# Fitting a nanobody to SdhE

The FAD assembly factor SdhE from Caulobacter mirabilis posed a mixed chemical problem. The site combined helices bearing both hydrophobic and charged side chains with a C-terminal loop, so a binder had to cover nonpolar surface without leaving polar groups buried and unpaired.

Target sequence: MDDVRLKKIRLRAWRRGFREADLLLGPFADFYCPKFTTGQLDLLEALMDEADQDIYEWFLGRTPTPPQFDNEIMALLKAFDPSTGAPRLGA

Starting nanobody: EVQLVESGGGLVQTGDSLRLSCAASGSISWLVESAWFRQAPGKQRELVARVIVENILDYADFAKVRFTISRDTAKQTVYLQMSSLRPEDTAVYYCAVVMGRREYWGQGTQVTVSS

Residues are numbered sequentially along each chain, not by an antibody scheme, and belong to the nanobody unless identified as the target's. All structures and outcomes were computational predictions, untested by experiment. Each mutant was made from, and compared with, the best design so far.

## Val32His, Ile52Phe and Asn55Leu

In CDR1, the first binding loop, Val32 touched target Ala75 and Leu76. In CDR2, Ile52 lay against target Tyr32 and Pro87, and Asn55 hydrogen-bonded to target Gln40. When these became histidine, phenylalanine and leucine, the nanobody was predicted to bind far less strongly. No reliable pose emerged. Crowding or the loss of a hydrogen-bonding amide could have contributed, but the substitutions were not separated.

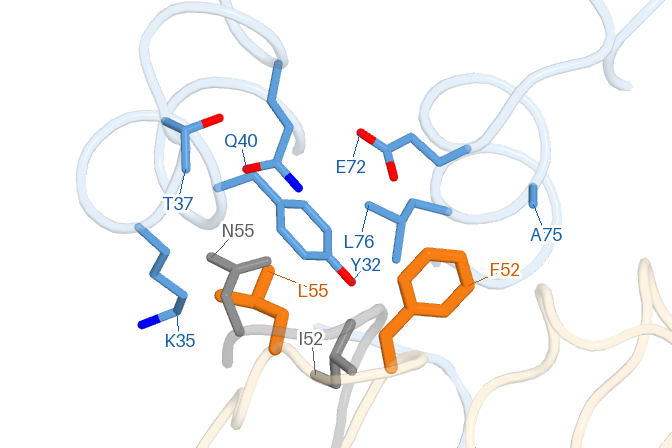
Ile52Phe and Asn55Leu near target Tyr32, Lys35 and Gln40, with old side chains gray, new ones orange and target residues blue. Only one of the repeated predictions is pictured each time, with dashes for its possible hydrogen bonds; some don't hold up in repeat predictions, and the text doesn't count them.

## Ile56Val

Ile56 in CDR2 rested on target Tyr32, Lys35 and Phe36. For the valine mutant, predicted binding deteriorated. Valine retained only the lysine contact, suggesting that isoleucine's extra carbon was needed to reach the aromatic residues.

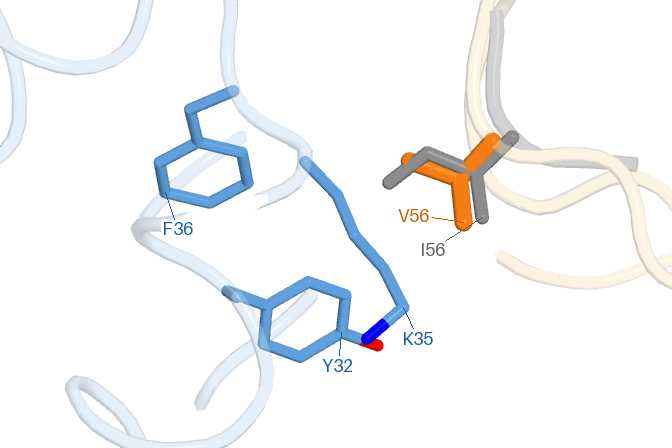
Ile56Val beside target Tyr32, Lys35 and Phe36.

## Leu31Phe, Val32Ala and Ser34Val

Of these CDR1 residues, only Val32 made steady contact, with target Ala75 and Leu76. Computed binding with the three substitutions improved, and all were carried forward.

Phe31 settled against target Asn71, Glu72 and Ala75, the patch Trp30 had originally covered, while Arg101 gained target Leu60. Neither Ala32 nor Val34 made steady contact. The loop had apparently rearranged to lay a broad ring against the helix, although no single substitution could be credited.

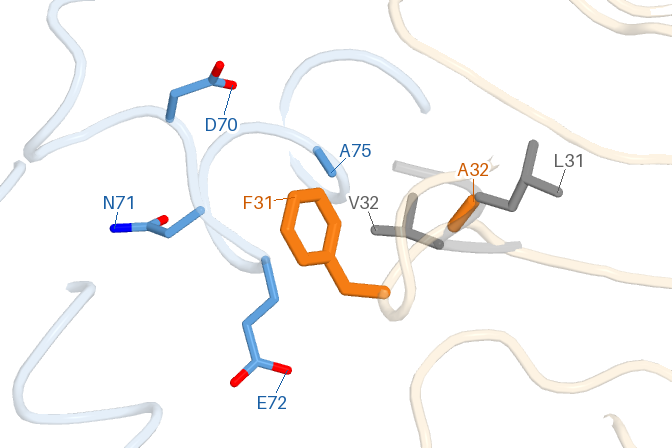
Leu31Phe and Val32Ala near target Asn71, Glu72 and Ala75, with the old binder superimposed on the new pose.

## Asn55Asp

Asn55 now hydrogen-bonded to both Gln40 and the Lys35 backbone of the target. Aspartate left the nanobody's predicted hold far looser, with no dependable pose. It has nearly the shape of asparagine but is charged and cannot donate a side-chain hydrogen bond, so the neutral amide probably mattered.

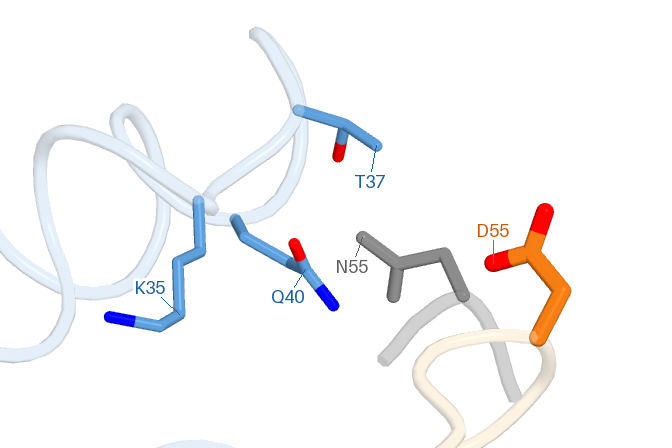
Asn55Asp near target Lys35, Thr37 and Gln40, with the mutant superimposed on the earlier pose.

## Arg50Lys

Arg50 in CDR2 hydrogen-bonded to the backbone of target Leu89. Given lysine here, the nanobody was expected to bind less strongly. The bond survived, but Trp30 replaced Phe31 against target Asn71, Glu72 and Ala75. The local contacts did not explain the decline.

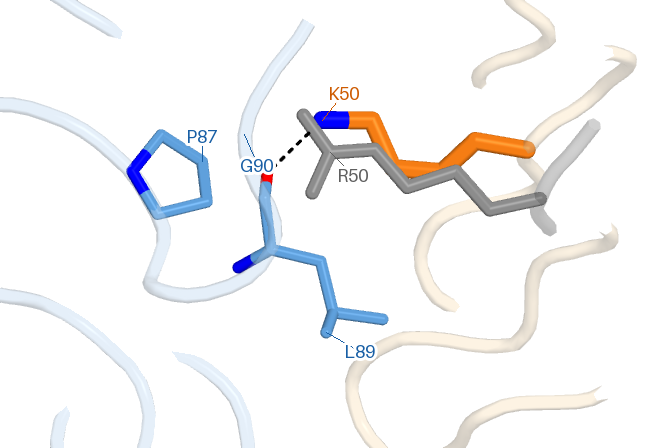
Arg50Lys beside target Pro87, Leu89 and Gly90.

## Ala35Tyr, Ile56Thr, Val98Trp and Glu103Gln

Ala35 grazed target Leu89, against which Val98 and Glu103 of CDR3 both packed. Val98 also met target Ala79, and Ile56 covered target Tyr32, Lys35 and Phe36. For this mutant, modelled binding deteriorated sharply, and no pose could be trusted. Two large rings may have crowded the space for the target's leucine, while threonine offered less nonpolar surface than isoleucine.

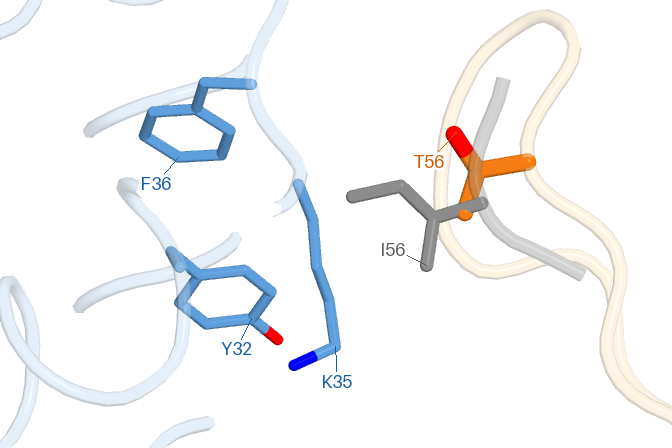
Ile56Thr near target Tyr32, Lys35 and Phe36, with the mutant superimposed on the earlier pose.

## Phe31Ala

Phe31 covered target Asn71, Glu72 and Ala75. Predicted binding with alanine worsened, and the small side chain made no steady contact. Ala32 moved onto target Ala75 and Leu76, and Glu33 bonded to the target's Arg88 backbone, but Arg50 lost its hydrogen bond and Phe37 its contact with target Gly90. The ring therefore seemed to help seat the wider interface.

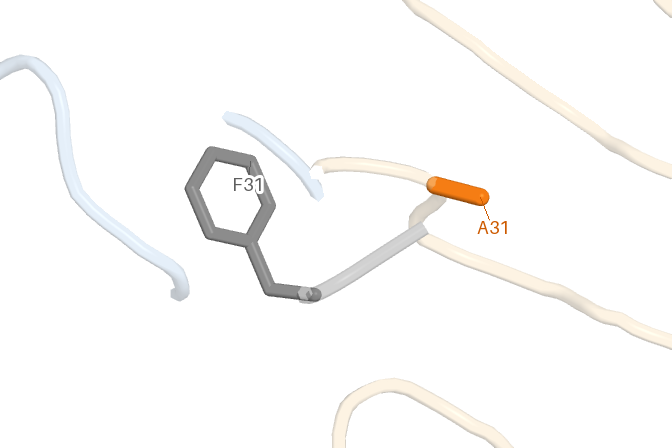
Phe31Ala, with the old binder superimposed on the new pose and no target residue near enough to draw.

## Arg50Tyr

Replacing Arg50, the partner of the target's Leu89 backbone, with tyrosine left the computed hold looser. Tyr50 lay against target Gly90 without forming the hydrogen bond, and Phe31 again gave way to Trp30. Since lysine had kept the bond and also fared worse, arginine's reach and flat guanidinium group may have helped position the nanobody.

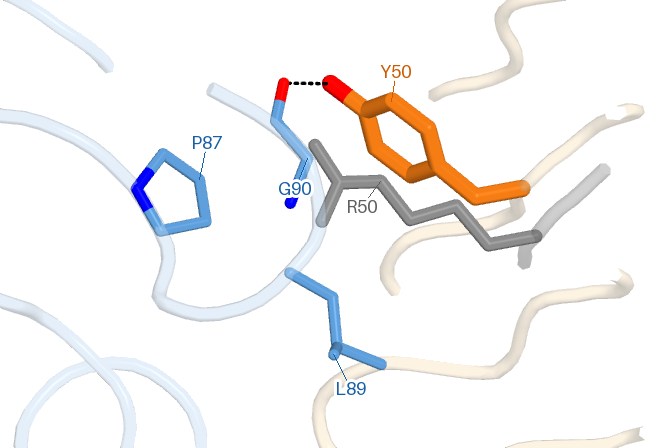
Arg50Tyr beside target Pro87, Leu89 and Gly90.

## Glu103Asp

Glu103 packed against target Leu89. Once it was shortened to aspartate, the nanobody was predicted to bind more strongly, and the substitution was retained.

Asp103 kept that contact and formed a salt bridge with target Arg88, to which Arg101 gained a backbone hydrogen bond. Both acids carry the same charge, so the benefit probably came from placing the carboxylate better.

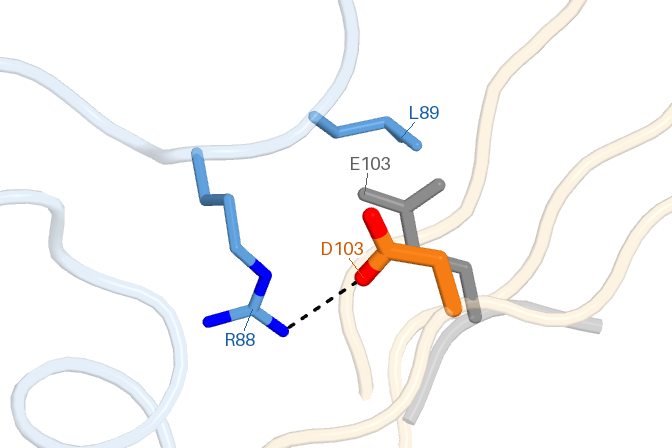
Glu103Asp beside target Arg88 and Leu89.

## Arg102Lys

Arg102 in CDR3 only brushed target Arg88. For the lysine mutant, predicted binding persisted essentially unchanged. Lysine made the same marginal contact, as might be expected of a conservative exchange at the interface edge. It was not adopted.

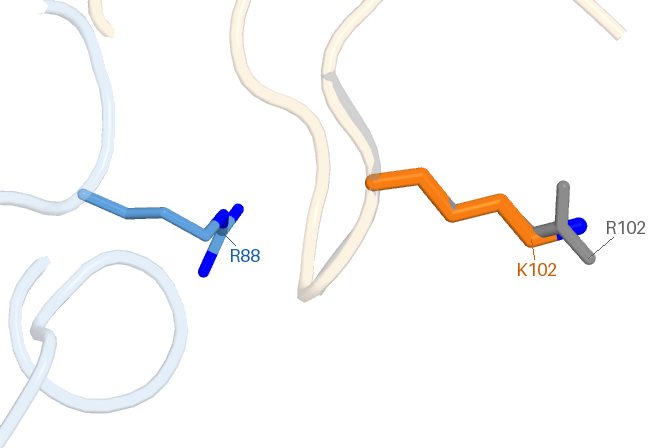
Arg102Lys near target Arg88.

## Asn55Trp, Val98Ser and Arg101Ser

Asn55 bonded to target Lys35 and Gln40, and Val98 touched target Ala79 and Leu89. Arg101 lay along target Phe59, Leu60 and Lys78 and made a backbone hydrogen bond with target Arg88, despite their like charges. Computed binding with these substitutions worsened greatly, leaving no credible pose. The serines removed packing surface and tryptophan replaced a compact amide, so several causes were plausible.

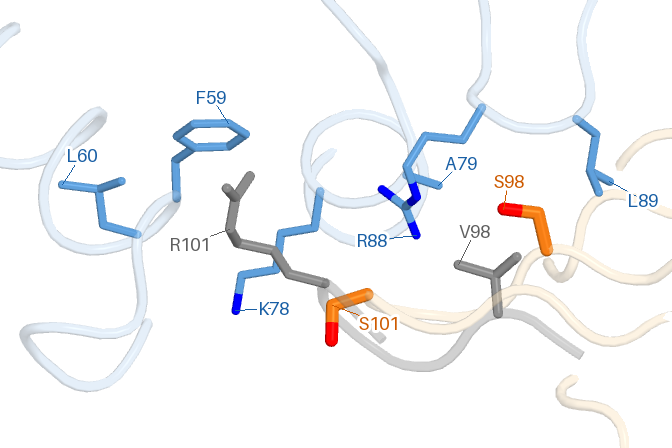
Val98Ser and Arg101Ser near target Phe59, Leu60, Lys78, Ala79, Arg88 and Leu89.

## Arg101Asn

Arg101, which spanned target Phe59, Leu60, Lys78 and Arg88, was next changed alone. Asparagine left the predicted hold looser. It bonded to the target's Phe59 backbone and still touched Lys78, but lost the other two partners. Arginine's long packing surface apparently outweighed any repulsion from target Arg88.

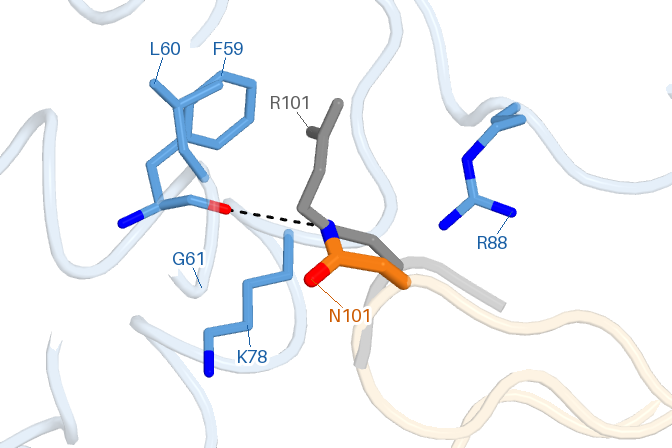
Arg101Asn among target Phe59, Leu60, Lys78 and Arg88.

## Ile52Leu

By this stage Ile52 packed only against target Tyr32. With leucine in its place, the nanobody was expected to bind more strongly, and this became the best design so far.

Leu52 reached both Tyr32 and Pro87 of the target, and Arg50 also met that proline. Because the two side chains are isomers, moving the branch point probably improved the fit without adding bulk.

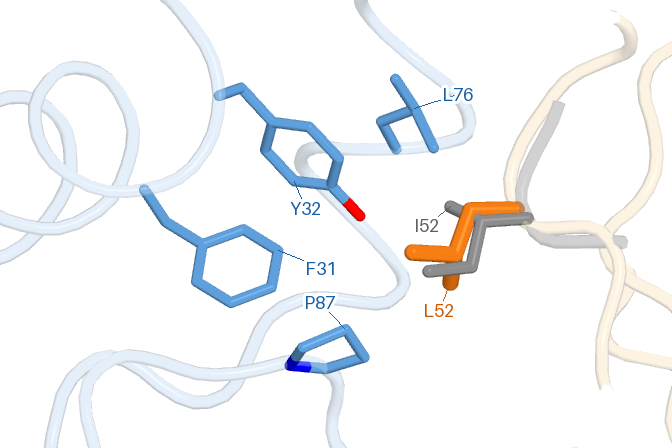
Ile52Leu among target Phe31, Tyr32, Leu76 and Pro87.

## Phe31Pro, Gly100Glu and Arg101Asn

Phe31 covered target Asn71, Glu72 and Ala75, Gly100 skimmed target Lys78, Ala79 and Arg88, and Arg101 spanned target Phe59, Leu60, Lys78 and Arg88. For this mutant, predicted binding deteriorated severely.

Glu100 formed a salt bridge with target Lys78, but Pro31 kept only target Glu72, and Asn101 again reached only target Phe59 and Lys78. The ion pair evidently could not offset changes at two positions where smaller residues had already proved costly.

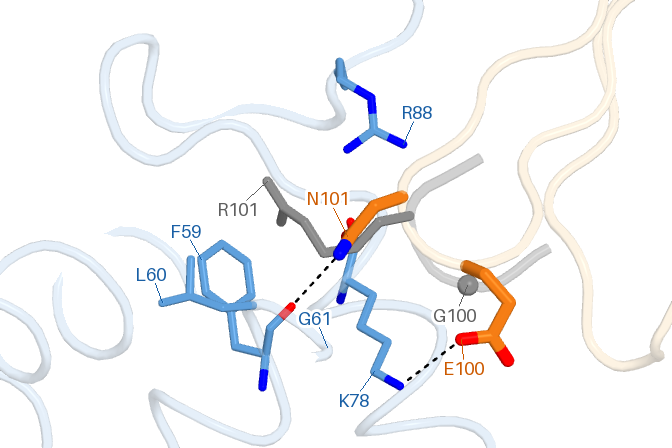
Gly100Glu and Arg101Asn near target Phe59, Leu60, Lys78 and Arg88.

## Glu33Pro, Val53Ala, Leu57Ile and Met99Arg

Glu33 lay against target Leu89 and Val53 against target Leu76, whereas Leu57 and Met99 had no steady partners. Modelled binding with all four substitutions improved, and they were kept.

Pro33 and Ala53 touched the target only lightly, and Ile57 and Arg99 made no steady contact. Elsewhere, Ala35 closed against target Leu89 and framework Leu47 against target Gly90, while Arg50 left target Pro87. Removing a charge beside the target's leucine or stiffening CDR1 may have helped, but neither was tested alone.

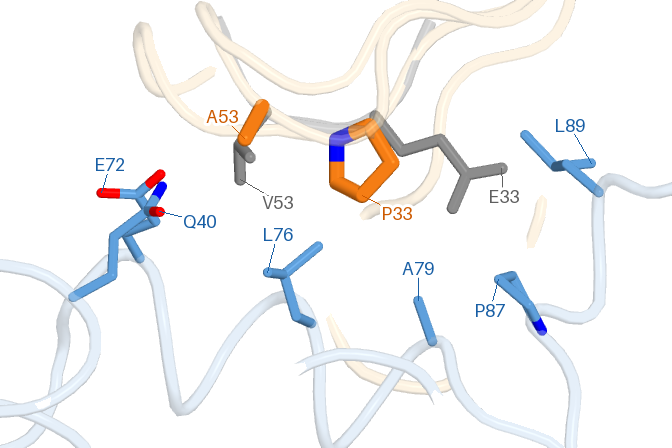
Glu33Pro and Val53Ala near target Gln40, Glu72, Leu76, Ala79 and Leu89.

## Ala53Met, Arg101Leu and Asp103Tyr

Ala53 grazed target Gln40 and Glu72. Arg101 contacted target Phe59, Lys78 and Arg88, and Asp103 paired with that arginine while touching target Leu89. The three substitutions left the computed hold far looser.

Met53 reached target Glu72 and Leu76, Leu101 traded target Phe59 for Leu60, and Tyr103 packed on target Arg88 and Leu89, bonding to the arginine's backbone. However, the salt bridge disappeared, and Ala96 and Trp105 lost target Leu89. These losses probably outweighed the new packing.

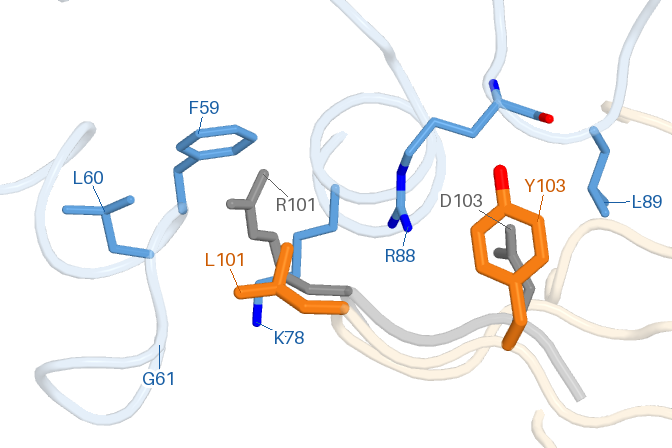
Arg101Leu and Asp103Tyr near target Phe59, Leu60, Lys78, Arg88 and Leu89.

## What the predictions favored

The best design overall combined Leu31Phe, Val32Ala, Glu33Pro, Ser34Val, Ile52Leu, Val53Ala, Leu57Ile, Met99Arg and Glu103Asp. Its interface was modelled with confidence, and it was predicted to bind far better than the starting nanobody.

Final nanobody: EVQLVESGGGLVQTGDSLRLSCAASGSISWFAPVAWFRQAPGKQRELVARVLAENIIDYADFAKVRFTISRDTAKQTVYLQMSSLRPEDTAVYYCAVVRGRRDYWGQGTQVTVSS

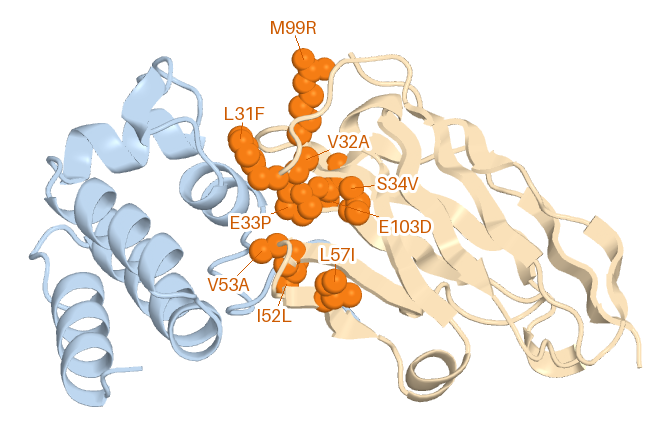
The final complex, with the target pale blue, the nanobody pale orange and side chains that differ from the start as orange spheres.

The predictions favored a largely nonpolar cradle for target Leu89, built from Ala35, Phe37, Ala96, Val98 and Trp105. Beside it they preferred arginine at 50 to bond to the target's backbone and aspartate at 103 to pair with target Arg88.

Further out, they favored an aromatic ring at 31 against the helix around target Ala75, leucine at 52 between target Tyr32 and Pro87, and isoleucine at 56 to reach target Tyr32 and Phe36. Position 55 suited a neutral amide facing target Lys35 and Gln40, and position 101 a long arginine along target Phe59 and Lys78.

The changes to avoid were shortening residues 31, 56 or 101, exchanging Arg50 for lysine or tyrosine, and placing an acid at 55. Bulky rings around target Leu89 also fared poorly in the predictions, although they were tested only alongside other substitutions.